The target is an IrrE N-terminal-like domain-containing protein from Thermoanaerobacteraceae, and the sequence used may represent a single domain of it. The binding site is a set of strands bearing nonpolar side chains and threonines, bordered by polar loops and a helical region.

Target sequence: MNIKTIAEEIYNMYHTRDPREIVNYMGGVVVYTNHLDNNILGLSTVTNNNLWIIGVNSKIHNSQLVRFVIAHEIGHKVLHGLSSDTFLKRNTLFNLGKLENQADEFALNLLYSDEDLKDILEYVGSELFCTAFKINHSVFEKVVRERLLKSEI

Starting binder sequence: MKSLSGLLFEVGIDFESDDYVDEVKEIVERIYDKYGDDDELIVEALEVLRDELIDAYFDFQEEGNEEQAAKALDAAIIVLGYIRRQVYKNQ

Structure prediction before any mutation:
């Protein structure tokens, strides 16, 4: 599965990197709420009525993190599918951590141009960025290697 | 009883006030009390509750009750948070 290509197709289809616009085009609803645990930044599901809902913790004050959380949930919708039966989905998948890493890889490829990635590396640094966004460092390194190093050929 | 929805359908939540948050939490506590340590039944009951709240959301939208619809949707997200906590508690 080439997550970079899938994210590029979403960008090309809707002509935007704005995750809220993408959710709207795909028929989803974003809900901001104070009533999630502090350790839950976002979550999503498709209901038995086929409504795609994304919950975002309104305690997040960093607008760039909000954008990343929504893009991460788009990644789950696009890459993994969503089901109203949580245990059925869990039993057919082999690693929840792998799915989270894939959603992060998708979000990085959807939200950020090559110039954005270069700016993150130059002005923020990969360690601070990954810590702030709760991204596995190896996922970020894969995205950088795939987009910034391979493009030099 | 064929489904867990029959156990929850008689619980009324008042969406005209902000008390709905506490009412949802009380229903969740009753689910935990009723099903004890049966993680699968707890998740199934929470999913039924979520779906009933989504049904309420659509009913309020059809009635033009936008404020109550927003509260019902918020309540459904609260329940989704409990489902995630339950699923991930052993990870």
């Amino acid at each position: 599965m080439n997550i970079k290509t899938i994210a590029e197709e979403i960008y090309n289809m809707y002509h935007t990197r704005d995750p809220r616009e993408i959710v709207n085009y795909m028929g989803g609803v974003v809900v901001y709420t104070n009533h999630l645990d502090n350790n839950i930044l976002g979550l999503s599901t498709v209901t038995n009525n086929n409504l795609w809902i994304i919950g975002v913790n309104s305690k997040i004050h960093n607008s760039q993190l909000v954008r990343f959380v929504i893009a991460h949930e788009i990644g789950h919708k696009v890459l993994h599918g969503l089901s109203s039966d949580t245990f059925l989905k869990r039993n057919t998948l082999f690693n929840l951590g792998k799915l989270e890493n894939q959603a992060d890889e998708f979000a990085l490829n959807l939200l950020y141009s090559d110039e954005d990635l270069k700016d993150i590396l130059e002005y923020v640094g990969s360690e601070l960025f990954c810590t702030a966004f709760k991204i596995n460092h190896s996922v970020f390194e894969k995205v950088v290697r795939e987009r910034l190093l391979k493009s030099e050929i | 009883m064929k489904s867990l929805s029959g156990l929850l359908f008689e619980v009324g939540i008042d969406f005209e006030s902000d008390d709905y948050v506490d009412e949802v939490k009380e229903i969740v506590e009753r689910i935990y009390d009723k099903y004890g340590d049966d993680d699968e039944l707890i998740v199934e009951a929470l999913e039924v509750l979520r779906d009933e709240l989504i049904d309420a959301y659509f009913d309020f939208q059809e009635e033009g009750n936008e404020e109550q619809a927003a509260k019902a949707l918020d309540a459904a997200i609260i329940v989704l948070g409990y489902i995630r906590r339950q699923v991930y508690k052993n990870q």

The starting design is a 91-residue minibinder that meets the target mainly through helices 3 and 4. All structures and binding effects described here are computed predictions, not laboratory measurements.

## Variant 1: Q91H

Q91H is computed to be neutral, so the starting design is retained. Glutamine and histidine both rest against target L96 from the binder's terminal loop, which suggests that this contact tolerates different shapes.

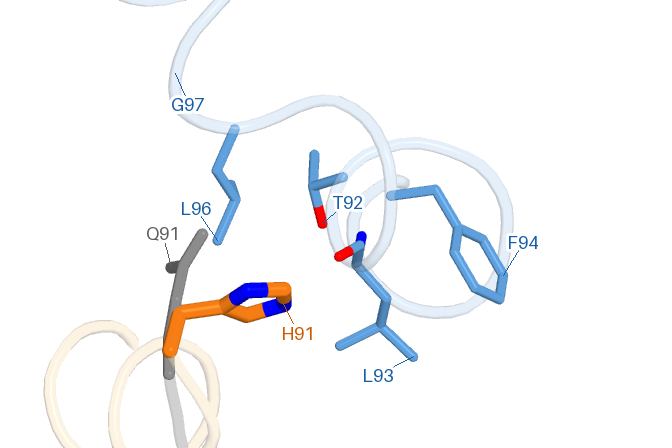
Q91H near target L93, F94 and L96, with the old side chain in gray, the new one in orange and target residues in blue. These views use one predicted model apiece and draw its polar contacts as dashes; a bond that most other predictions lack is treated as absent in the text.

## Variant 2: E40W

E40W is expected neither to help nor to hurt, and is not kept. On helix 3, the glutamate touches target F87, whereas the tryptophan lies against target K89. The larger side chain appears merely to exchange one contact for another.

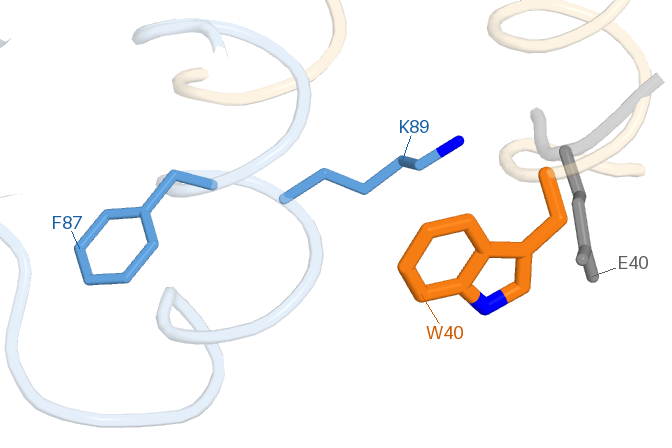
E40W with target F87 and K89.

## Variant 3: D51L+V87E

D51L+V87E is computed to be unfavorable relative to the starting design. Binder D51 on helix 3 hydrogen-bonds to target N48, while binder V87 on helix 4 contacts target T86 and R90. Neither new side chain holds a lasting contact, and the binder shifts on the target. Losing a hydrogen bond or placing a charge at a packing position could each be responsible.

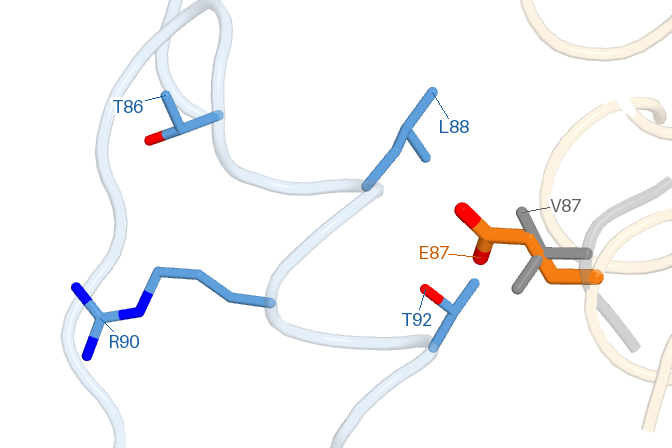
V87E with target T86, L88, R90 and T92.

## Variant 4: I78Q+L80N+R85Y

I78Q+L80N+R85Y is expected to hurt severely, and the starting design again stands. In the original helix 4, I78 touches target H35, L80 covers target L43, S44 and T45, and R85 forms a salt bridge with target D37. The variant cannot be placed reliably on the target, so its contacts are unknown. Removing two nonpolar side chains and a charge pair together may be more than this face tolerates.

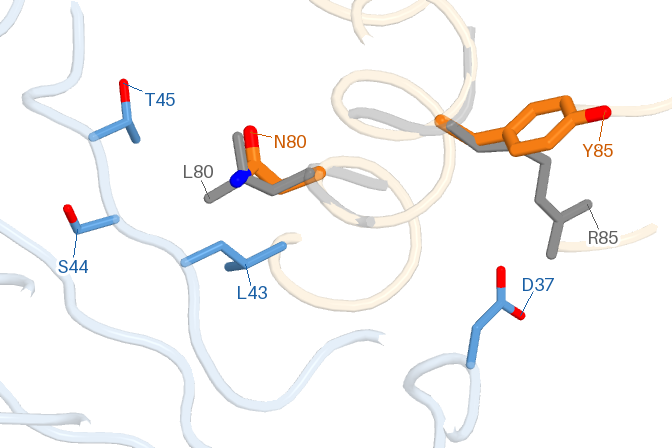
L80N and R85Y, superimposed on the earlier design's pose, with target D37, L43, S44 and T45.

## Variant 5: I54A

I54A is computed to be strongly favorable and gives the best design so far. Like the isoleucine, the alanine on helix 3 sits against target T47. Nearby, binder D51 gains a hydrogen bond to the backbone of target N48, and binder D55 gains one to target N49. Binder E47 also leaves the vicinity of the like-charged target D85, although some packing is lost elsewhere. The smaller side chain probably lets the helix settle better against the target's asparagine loop.

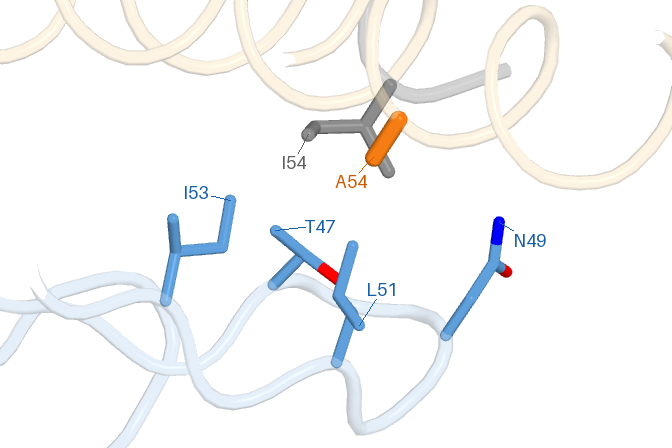
I54A with target T47, N49, L51 and I53.

## Variant 6: D74E+Y88K

Added to I54A, D74E+Y88K is expected to help, and both helix 4 replacements are carried forward. The glutamate preserves the hydrogen bond to target T33 and, being longer, also packs against it. The lysine gives up the tyrosine's contacts with target N91 and L96 and finds no consistent partner here. A closer fit at T33 is a plausible cause, but neither replacement is tested alone.

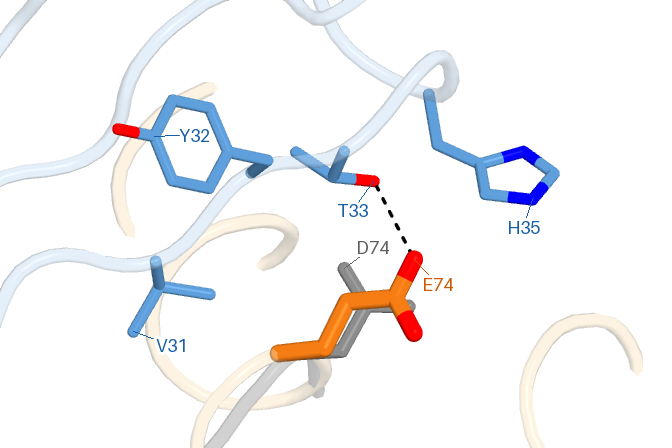
D74E with target V31, Y32, T33 and H35.

## Variant 7: R85K

The computed effect of R85K is negligible, and arginine stays. Its salt bridge from helix 4 to target D37 dwindles to a marginal contact with lysine, suggesting that this pair contributes little on balance.

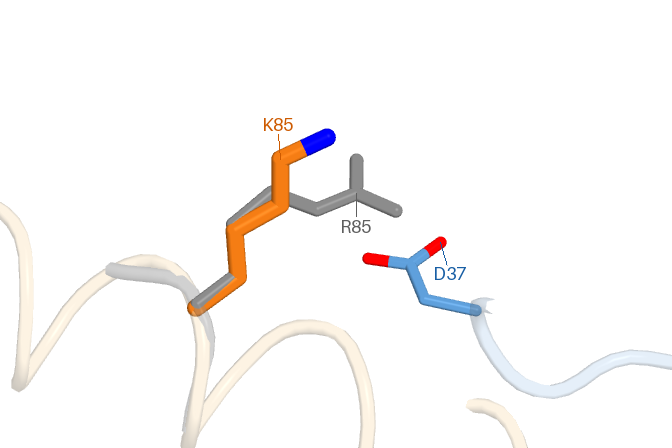
R85K beside target D37.

## Variant 8: K34E+L73I+I77V

K34E+L73I+I77V is computed to be favorable and becomes the best design so far. Binder position 34, on helix 2, has no persistent target contact with either charge. On helix 4, I73 keeps the leucine's contacts with target V29, V31 and I53, while the smaller V77 retains target V31 and G55 but releases L43 and I53. Elsewhere, binder E47 gains a salt bridge with target K89, and binder L80 and R84 add packing. Compact side chains may seat the helix better on the strands, though the individual contributions are unresolved.

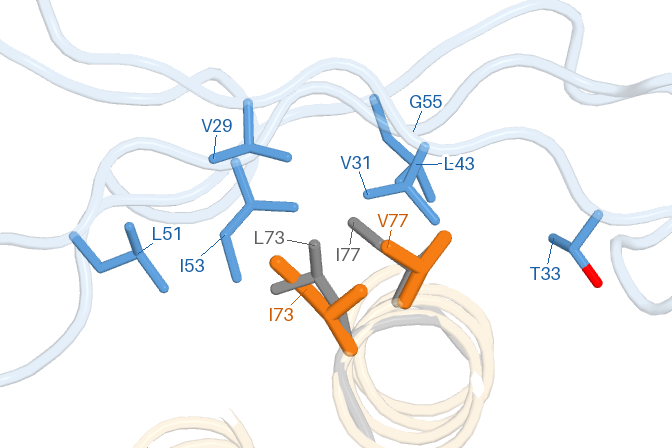
L73I and I77V with target V29, V31, L43, I53 and G55.

## Variant 9: I78T

I78T is expected to hurt and is discarded. Both side chains touch target H35 from helix 4, so the contacts alone do not explain the result. Threonine may simply offer the histidine ring less nonpolar surface.

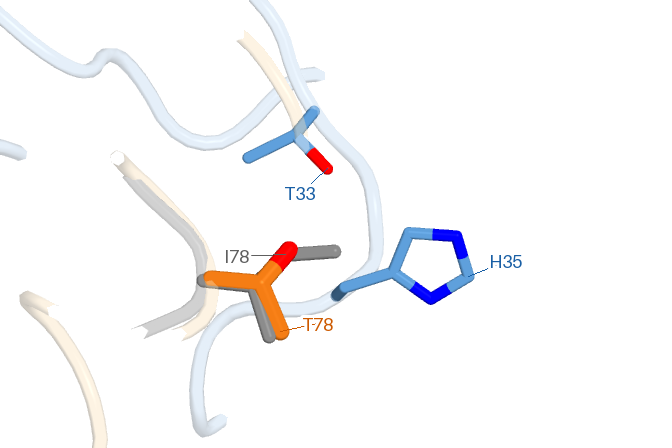
I78T with target T33 and H35.

## Variant 10: V43I+F58Y+R85N

With V43I+F58Y+R85N, predicted binding is essentially unchanged, and none is retained. On helix 3, I43 loses the valine's slight contact with target K89, and Y58 reaches target N49 as well as L51. On helix 4, N85 substitutes a hydrogen bond for the salt bridge to target D37. These effects may be small or may cancel.

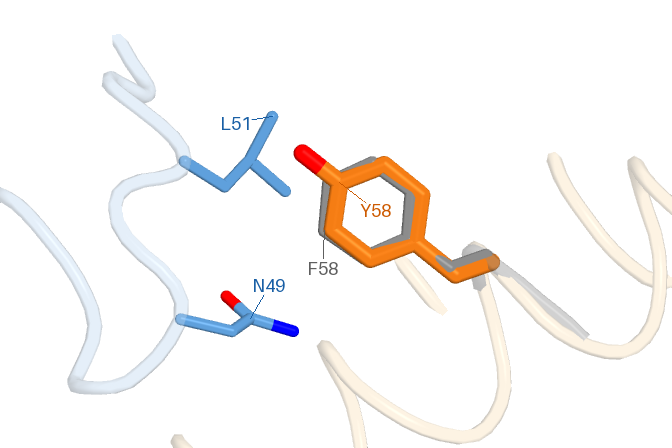
F58Y with target N49 and L51.

## Variant 11: I42V+L80Q+V87I

I42V+L80Q+V87I is computed to be neutral, leaving the best design so far in place. Binder position 42 has no regular target partner, and binder I87 meets target L88 and K89 just as valine does. Binder Q80 loses some of the leucine's packing but stays against target L43 and T45 and hydrogen-bonds to target T45 and D85, which may compensate.

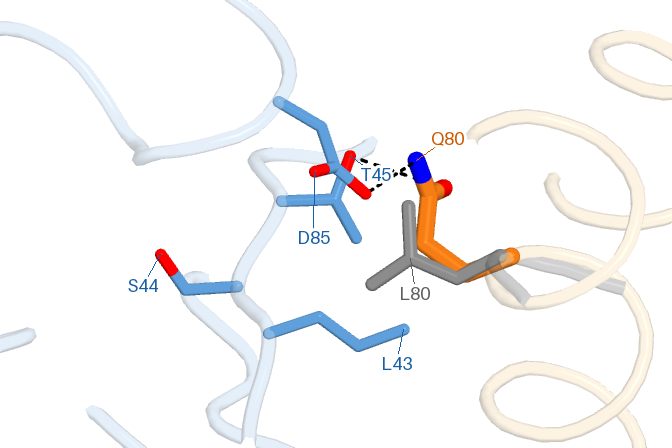
L80Q with target L43, S44, T45 and D85.

## Variant 12: L80Q

L80Q alone is expected to make no appreciable difference, so leucine remains. The glutamine lies against target L43, T45 and D85, though no longer S44, and forms the same hydrogen bonds as in variant 11. These may just repay the cost of removing its amide from water. Polarity at binder position 80 is therefore unlikely to explain variant 4 by itself.

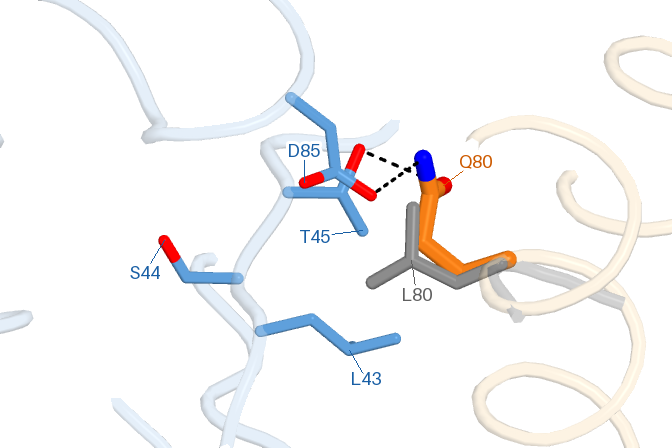
L80Q as a single replacement, with target L43, S44, T45 and D85.

## Variant 13: R50N+R84G

R50N+R84G is computed to be unfavorable and is dropped. Binder R50 on helix 3 hydrogen-bonds to target T45 and pairs with target D85, whereas the shorter asparagine only grazes target T45 and T47. Glycine removes the packing of binder R84 against target L43 and L88 and may also destabilize helix 4. New contacts with target R90 apparently do not offset these losses.

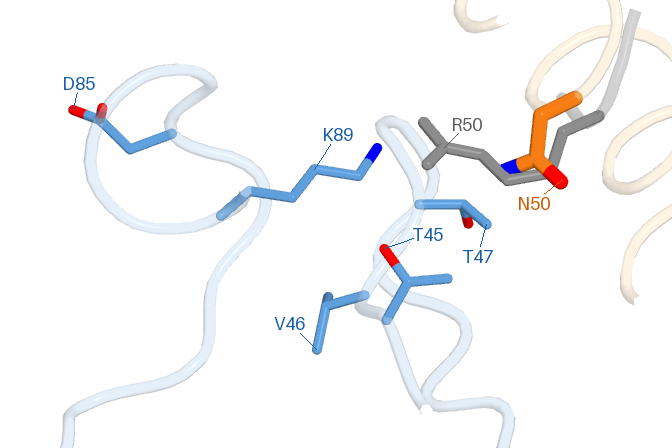
R50N with target T45, T47, D85 and K89.

## Variant 14: D51Q+R84I+Q91N

Together, D51Q+R84I+Q91N are expected to hurt, and none is adopted. Binder Q51 maintains the aspartate's contacts with target N48. Binder I84 keeps target L43 but loses L88, and binder N91 trades a hydrogen bond to the target L88 backbone for contact with T92. Reduced contact around target L88 is a possible cause, shared with variant 13.

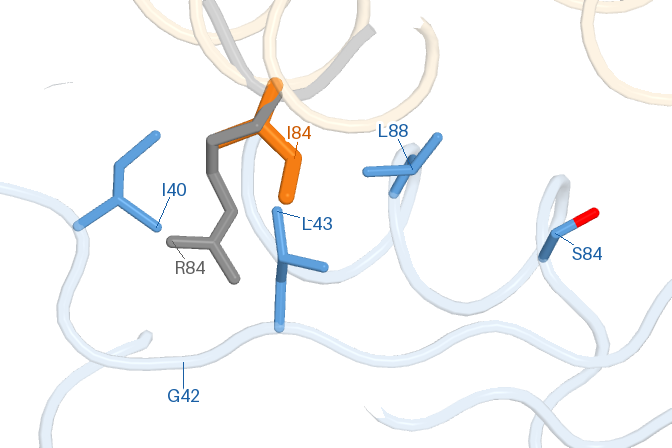
R84I with target I40, G42, L43 and L88.

## Variant 15: I73M

I73M is computed to be unfavorable compared with the best design so far. Methionine still touches target V31 and I53 but exchanges target V29 for L51. The longer, more flexible side chain probably fits this nonpolar patch less well than the branched isoleucine.

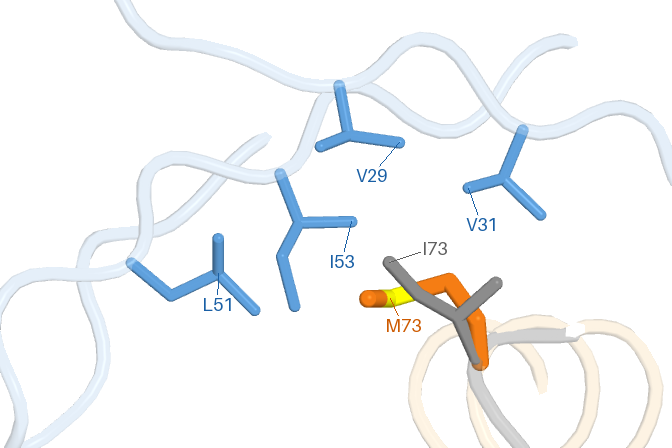
I73M with target V29, V31, L51 and I53.

## The resulting design and the target's preferences

The best design overall is variant 8, carrying K34E+I54A+L73I+D74E+I77V+Y88K. Its binding is computed to be far more favorable than that of the starting design, and its interface is predicted with confidence.

Final binder sequence: MKSLSGLLFEVGIDFESDDYVDEVKEIVERIYDEYGDDDELIVEALEVLRDELADAYFDFQEEGNEEQAAKAIEAAVIVLGYIRRQVKKNQ

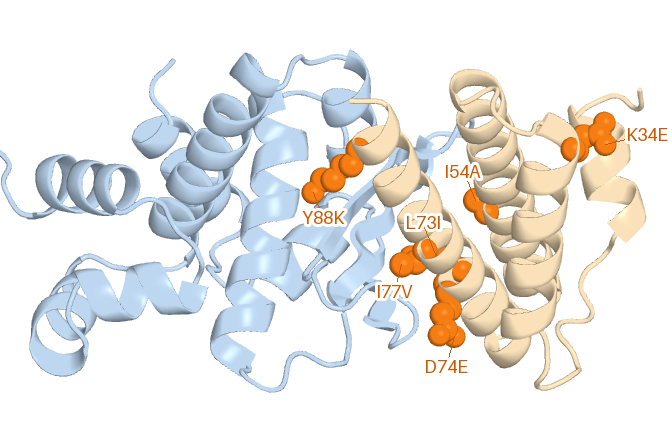
The final complex, with the target in pale blue, the binder in pale orange and side chains that differ from the start as orange spheres.

On binder helix 4, the predictions favor compact nonpolar residues over the target's strands: I73 and V77 around target V31, with I78 against target H35 in the adjoining loop. Binder E74 supplies a hydrogen bond to target T33, position 80 accepts leucine or glutamine, and the long R84 spans target L43 and L88. On helix 3, they favor a small residue at position 54 opposite target T47, the clearest single gain. Around it, binder D51 and D55 hydrogen-bond to target N48 and N49, and binder R50 and E47 complement the charges of target D85 and K89. Binder positions 40 and 85 appear more permissive.

The predictions argue against isoleucine at binder position 54, methionine at 73 and threonine at 78. With less certainty, because these replacements occur only in groups, they also argue against shortening the arginines at 50 and 84, combining leucine at 51 with glutamate at 87, and introducing I78Q+L80N+R85Y together.